# Mutating a minibinder against an HD-GYP hydrolase domain protein

The target was the HD-GYP hydrolase domain containing protein from Caldisalinibacter kiritimatiensis.

Target sequence: MYIDHVQSGSVLGRTVYISQKGIWLHRGITLNKGLIEGLKKHGIEYIEINNEDYKDSISENIKIEIIKTIYDSFNYNIKRNLILNPYKENNGKQIKKYLNVFENLSEVILKNKQILSNLMEIKLFDLSTYIHSWNVCILCIMLGVSLGLDNRELMNLAVGALLHDIGKLFIPEDVLFKKDKCICQVKNPPEFN

Starting binder sequence: SLQQEVVIVLFKLMGARTKEEKKEVLKEAQRIKEEAEKNPNKTTKDKKLIRVLDNMILMIKIQ

This is the structural model for those sequences.
């Protein structure tokens, strides 16, 4: 299908490789306006649209990418730091806590096609920005755990941080002030759509 | 407070786009960590917040 005829909400039927960026846009992702424009900017004129019902199979490549990104971030940024931290006394217990938080994050992301499409939009824009967004998300999770945020608060913070480059960041003042009466002047981002 | 400083510097990192901006965030994170480590009466929360700064510093240096 000519990309000028592709409507938002269409499902990518064949994986697209953006060779100059080394970027894969996996089949099964729902195309939004940002993804369609990103594909056009990379010179993609034709894409395959999947007309089949895919609700029974979230693309395994999408799941693998998200789980691998989370696992790599956990191993290189959190697990290593926890092991080497001179203040740490219960490494095994803290590792299990973070594994549970990251498992919940992967579930939240993989259940929400808008989050997936927005993540792929950031990735398509710039791989460096995509990696930076994940790094900030991990740091926000570490901060949230340190502040005693519950799972719902942690997921909102993590997803908001992950999507901040597209104006999706939202951090409630009440959540940030829960333990210390800290005043944080964070503007609400545009409504997530 | 240490919590406020860590929150602020993390938001600065979130918005940092250029190498120079990330370098300034790195300097600020290092200063906050050094000052926090001087406290002989660090709480458990203080120690966790220092760990967040350590990860932030490492992540910036790798990039």
């Amino acid at each position: 299908m000519y990309i000028d005829h592709v409507q938002s909400g269409s499902v990518l039927g064949r994986t697209v490789y953006i060779s100059q960026k080394g970027i894969w846009l996996h089949r099964g992702i729902t195309l939004n306006k940002g993804l369609i424009e990103g594909l056009k900017k990379h010179g993609i004129e034709y894409i395959e649209i999947n007309n089949e019902d895919y609700k029974d199979s979230i693309s395994e490549n999408i799941k693998i990418e998200i789980i691998k990104t989370i696992y790599d971030s956990f191993n290189y940024n959190i697990k290593r730091n926890l092991i080497l931290n001179p203040y740490k006394e219960n490494n095994g217990k803290q590792i299990k806590k973070y594994l549970n938080v990251f498992e919940n994050l992967s579930e939240v992301i993989l259940k929400n096609k808008q989050i997936l499409s927005n993540l792929m939009e950031i990735k398509l824009f710039d791989l460096s920005t995509y990696i930076h967004s994940w790094n900030v998300c991990i740091l926000c999770i570490m901060l949230g755990v340190s502040l005693g945020l519950d799972n719902r608060e942690l997921m909102n913070l993590a997803v908001g941080a992950l999507l901040h480059d597209i104006g999706k960041l939202f951090i409630p003042e009440d959540v940030l002030f829960k333990k210390d009466k800290c005043i944080c002047q964070v503007k609400n981002p545009p409504e997530f759509n | 407070s240490l919590q406020q400083e860590v929150v602020i510097v993390l938001f600065k990192l979130m918005g940092a786009r250029t190498k120079e901006e990330k370098k300034e965030v790195l300097k600020e994170a290092q200063r906050i960590k050094e000052e926090a480590e001087k406290n002989p009466n660090k709480t458990t929360k203080d120690k966790k917040l220092i760990r967040v700064l350590d990860n932030m510093i490492l992540m910036i240096k790798i990039q």

All structures and outcomes here came from computational prediction, not from an assay.

1. The starting binder, the first reference, received tyrosine in place of Phe11 (helix 1) and valine in place of Leu49 (helix 3). Phe11 had rested on target Ile171 and Leu176, while Leu49 had grazed target Leu143. The variant was predicted to grip more loosely, and the reference stayed. No reliable bound structure emerged, so contacts could not show which mutation was responsible.

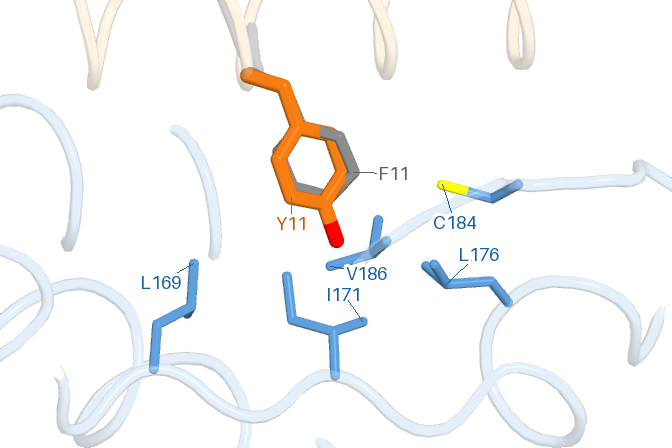
Tyrosine in place of Phe11, laid onto the reference pose near target Ile171 and Leu176, with the old side chain gray, the new one orange and target residues blue. The close-ups each come from a single predicted structure, whose polar contacts are dashed; only those that persist from model to model count as bonds in the text.

2. This step put isoleucine in place of Leu10 (helix 1) and tyrosine in place of Lys47 (helix 3). Leu10 had touched target Leu139, Cys140 and Leu143, and Lys47 target Tyr87. Predicted affinity stayed about level, and neither mutation was kept. Ile10 lost Cys140 but held both leucines, and Tyr47 still met Tyr87, so similar nonpolar contact probably survived.

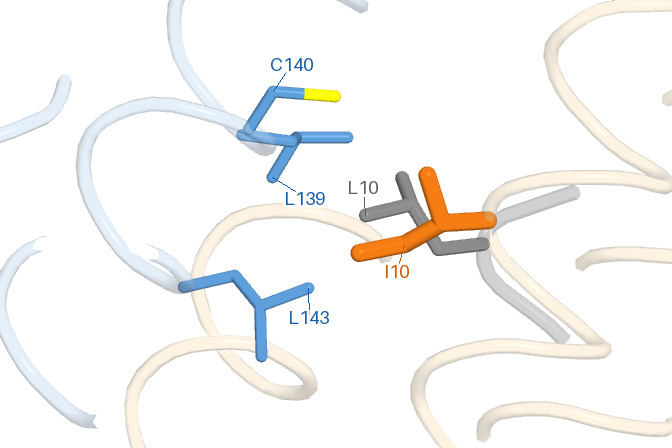
Isoleucine in place of Leu10, with target Leu139, Cys140 and Leu143.

3. Lysine went in place of Glu37 (helix 2) and glutamate in place of Lys47. Glu37 had brushed target Tyr87, on which Lys47 leaned. The pair reduced predicted affinity and was dropped. The variant could not be placed with confidence, though Glu47 may have been repelled by nearby target Glu89.

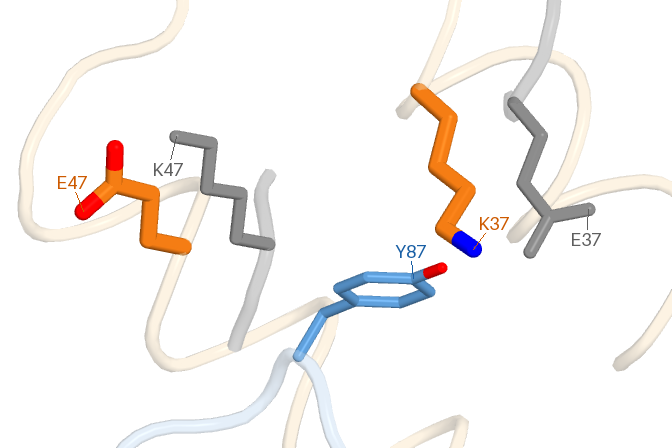
Glutamate in place of Lys47 and lysine in place of Glu37, with target Tyr87.

4. Next came tryptophan in place of Met14 (helix 1) and threonine in place of Lys48 (helix 3). Met14 had nestled among target Val136, Ala161, His164 and Leu169, with a backbone hydrogen bond to His164; Lys48 had touched target Ser146. Modelled binding was looser, and the reference stood. No dependable pose resulted, but a rigid indole may have been too bulky for a pocket that held flexible methionine.

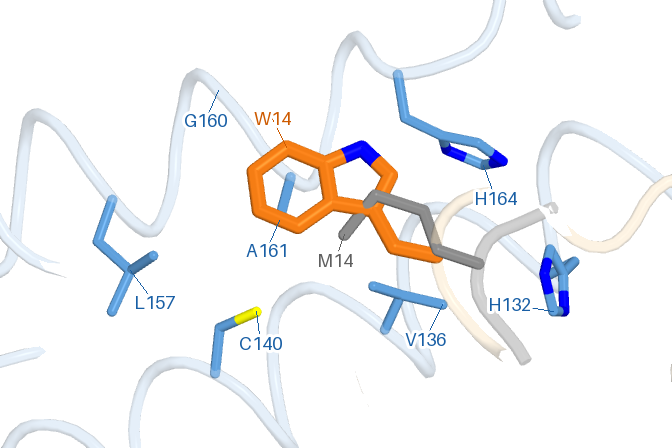
Tryptophan in place of Met14, with target Val136, Ala161 and His164.

5. Tyrosine in place of Phe11 returned, now with glycine in place of Arg51 (helix 3). Phe11 had contacted target Ile171 and Leu176, and Arg51 target Asn85. The variant was predicted to grip more tightly and became the reference. Tyr11 lay against target Glu173, while Gly51 only skimmed target Asn81 and Met142. Since the same tyrosine appeared in step 1, the accompanying mutations probably explained the difference, although none was tested alone.

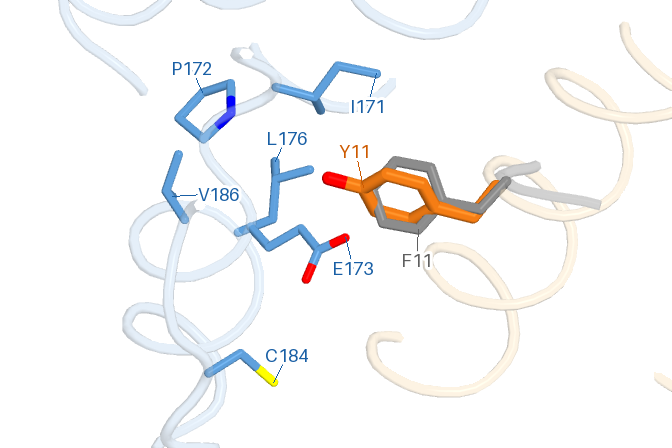
Tyrosine in place of Phe11, with target Ile171, Glu173 and Leu176.

6. A single mutation put serine in place of Ile8 (helix 1), which had lightly touched target Phe177. Predicted affinity rose, and the serine was carried forward. Ser8 made no lasting target contact, but binder Tyr11 gained hydrogen bonds to the backbone of target Ile171 and Glu173, plus contact with Leu176. A smaller neighbour may have let the tyrosine settle against this stretch of the target.

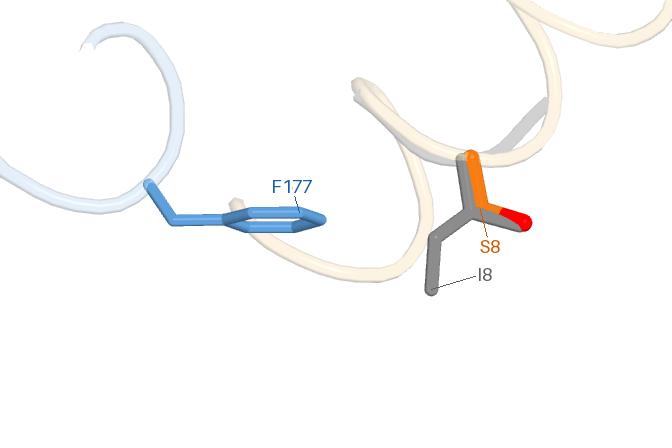
Serine in place of Ile8, with target Phe177.

7. Asparagine went in place of Gln4 (helix 1) and valine in place of Ile50 (helix 3). Gln4 had rested on target Phe177, and Ile50 had just reached target Tyr87. The pair was about neutral for predicted affinity and was not kept. Asn4 retained Phe177 while Val50 had no steady partner, suggesting that the shorter side chains gave up little.

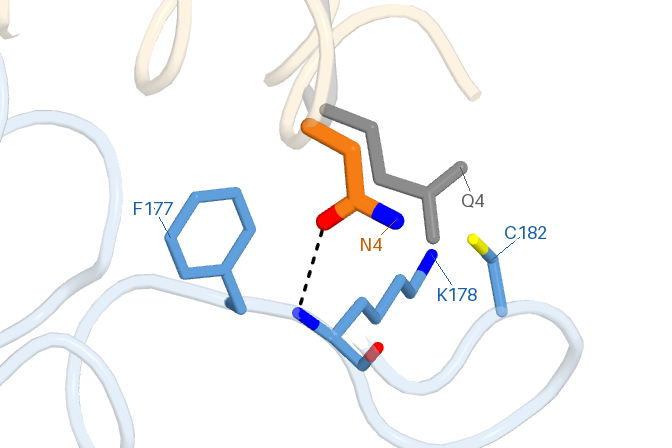
Asparagine in place of Gln4, with target Phe177, Lys178 and Cys182.

8. This step put lysine in place of Asp54 (helix 3), which had grazed target Asn81. Computed binding was looser, so aspartate stayed. Lys54 brushed target Pro86. In helix 1, Tyr11 gained target Lys181, but Gln3 lost a hydrogen bond to the backbone of target Leu176, Val7 lost contact with that leucine, and Gln4 left target Phe177. The charge reversal seemed to disturb the interface well beyond its own site.

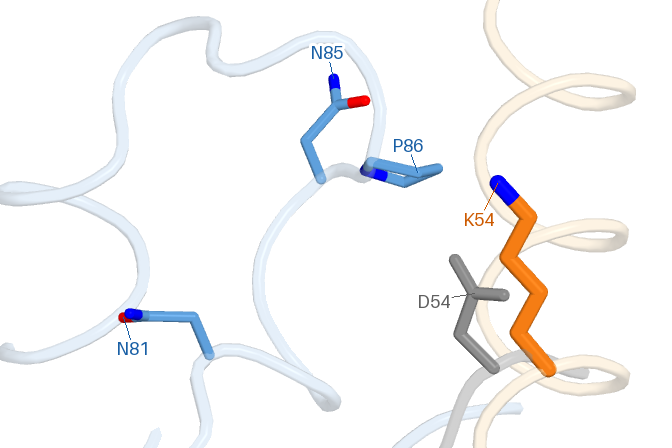
Lysine in place of Asp54, with target Asn81, Asn85 and Pro86.

9. Leucine went in place of Met59 (helix 3) and glutamate in place of the terminal Gln63. Met59 had covered target Asn77, Asn135, Ile138 and Leu139, while Gln63 had scarcely reached target His132 and Asn135. The predicted grip tightened, making this the reference. Leu59 kept Asn135 and Leu139, and Glu63 lay against His132 and hydrogen-bonded to it and Asn135, although binder Tyr11 stopped packing against target Ile171. The carboxylate, a good hydrogen-bond acceptor, plausibly helped, but its share could not be separated from the leucine's.

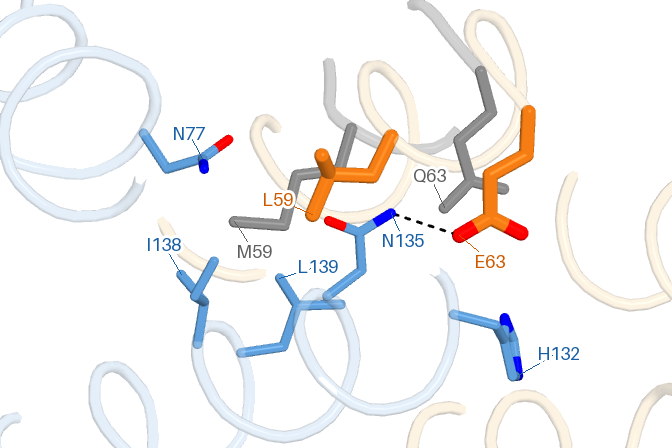
Leucine in place of Met59 and glutamate in place of Gln63, with target His132, Asn135 and Leu139.

10. Next came tyrosine in place of Leu10 and isoleucine in place of Met56 (helix 3). Both old residues had touched target Leu139, and Leu10 also Cys140 and Leu143. Predicted affinity fell sharply, and both mutations were discarded. There was no trustworthy pose to inspect. A large ring bearing a hydroxyl may have suited this nonpolar patch poorly, or branched isoleucine may have lacked methionine's reach.

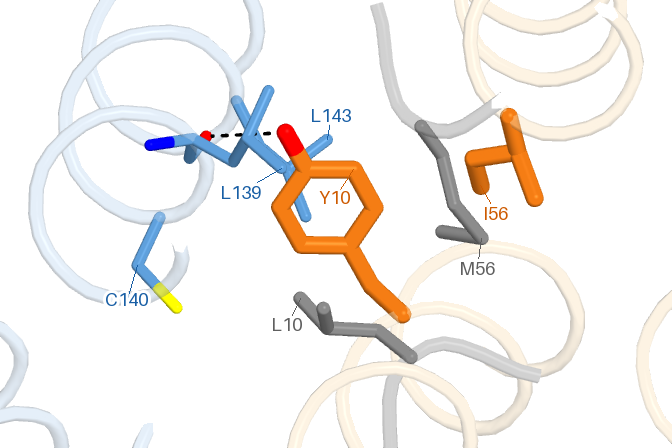
Tyrosine in place of Leu10 and isoleucine in place of Met56, with target Leu139, Cys140 and Leu143.

11. Valine went in place of both Met56 and Ile62 (helix 3). Met56 had leaned on target Leu139, and Ile62 had skimmed target Tyr76. The pair greatly reduced predicted affinity and was dropped. In a shifted pose, Val56 hardly reached Leu139, while Val62 met target Tyr76 and Arg80. Binder Arg17 gained target Asp165, and binder Asn55 and Leu58 gained target Leu82, but Lys47 left target Tyr87 and Asn55 left target Asn81. Together with step 10, this hinted that position 56 needed a long side chain.

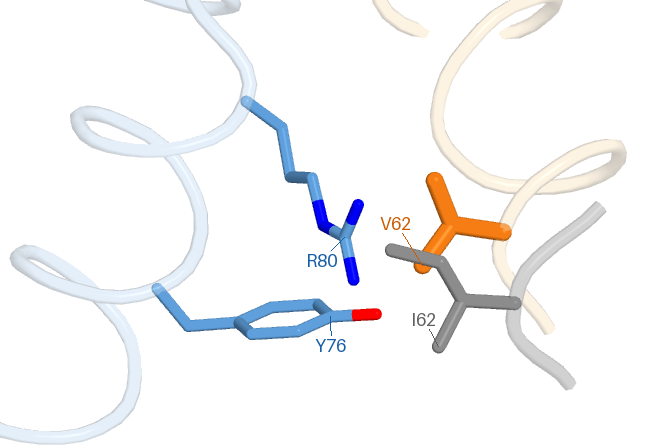
Valine in place of Ile62, with target Tyr76 and Arg80.

12. This step put arginine in place of Lys42 (a loop) and leucine in place of Ile50. Lys42 had lain against target Tyr87, which Ile50 only brushed. Modelled binding was much looser, and the reference stood. Arg42 had no steady target contact and Leu50 still grazed Tyr87, while binder Tyr11 and Val52 gained target Ile171 and Leu143, respectively. Losing the lysine's contact may have mattered, but the contacts did not explain so large a drop.

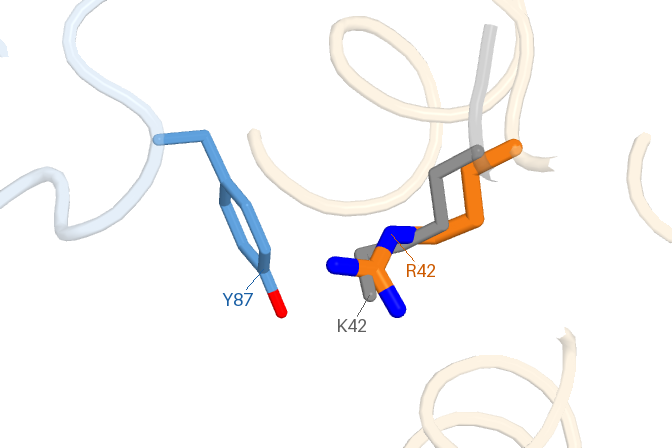
Arginine in place of Lys42, with target Tyr87.

13. Alanine went in place of Val52 (helix 3) and aspartate in place of Leu59. Val52 had touched target Met142, and Leu59 target Asn135 and Leu139. The variant was predicted to grip far more loosely and was set aside. Its pose was uncertain, but both mutations removed nonpolar surface, and burying a charge beside Leu139 would probably have been costly.

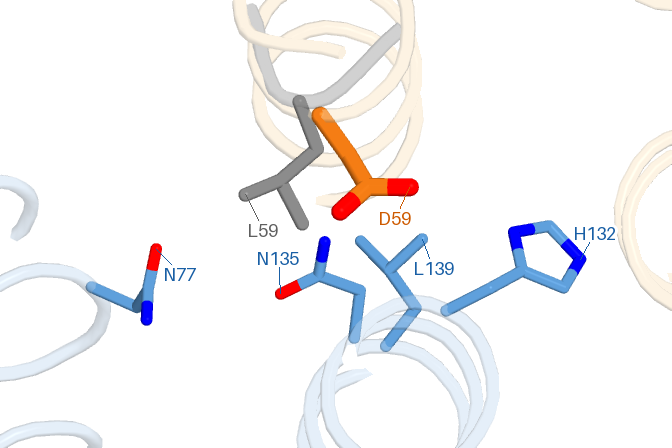
Aspartate in place of Leu59, laid onto the reference pose near target Asn135 and Leu139.

14. Next came arginine in place of Lys48 and methionine in place of Val52. The old residues had contacted target Ser146 and Met142, respectively. Predicted affinity fell steeply, and neither mutation was kept. Arg48 only skimmed target Lys88 and Ser146, while Met52 spread over target Leu139, Met142 and Leu143. Binder Asn55 traded Met142 for Leu139 and Leu58 gained target Arg80, but Met56 lost Leu139 and Met14 lost its hydrogen bond to target His164. The larger residue at 52 may have displaced its neighbours.

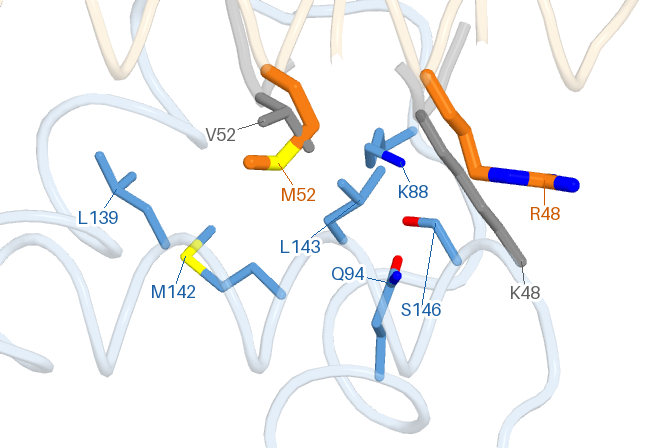
Methionine in place of Val52 and arginine in place of Lys48, with target Leu139, Met142, Leu143 and Ser146.

15. Valine went in place of Asn55 (helix 3) and leucine in place of Ile62. Asn55 had rested on target Asn81 and Met142, and Ile62 had grazed target Tyr76. The pair enhanced predicted affinity and became the reference. Val55 kept both contacts and added target Asn77 and Leu139; Leu62 had no steady partner, and binder Val7 lost target Phe177. Valine plausibly extended the nonpolar contact around Leu139, though it was not tested alone.

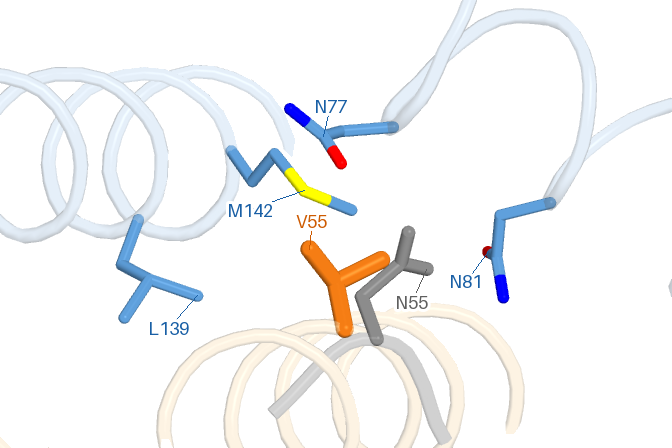
Valine in place of Asn55, with target Asn77, Asn81, Leu139 and Met142.

The design from step 15 was the best overall, with a confidently modelled interface and far better predicted binding than the start. It carried Ser8, Tyr11, Gly51, Val55, Leu59, Leu62 and Glu63.

Final binder sequence: SLQQEVVSVLYKLMGARTKEEKKEVLKEAQRIKEEAEKNPNKTTKDKKLIGVLDVMILLIKLE

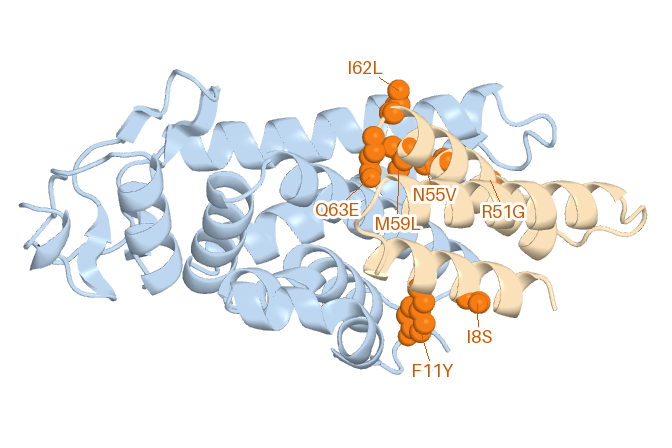
The final complex, with the target pale blue, the binder pale orange and side chains that differ from the start as orange spheres.

The predictions favored nonpolar side chains of fitting size over target Leu139, Met142 and Leu143: leucine or isoleucine at binder position 10, valine at 52 and 55, methionine at 56 and leucine at 59. Nearby, binder Met14 lay against target Val136 and His164, and the backbones of Leu13 and Met14 hydrogen-bonded to target His132 and His164, respectively.

Around this core, they favored a small residue at 8 beside Tyr11, a hydrogen-bond acceptor at 63, and lysines at 42 and 47 against target Tyr87. In the final model, binder Lys47 and Arg17 formed salt bridges with target Glu89 and Asp165, although Arg17 also sat near positively charged target Lys168.

The predictions argued directly against lysine at 54. Less certainly, because these mutations came in pairs, they argued against large rings at 10 and 14, shorter branched residues at 56, resizing Val52, negative charge at 47 or 59, and arginine at 42 or 48.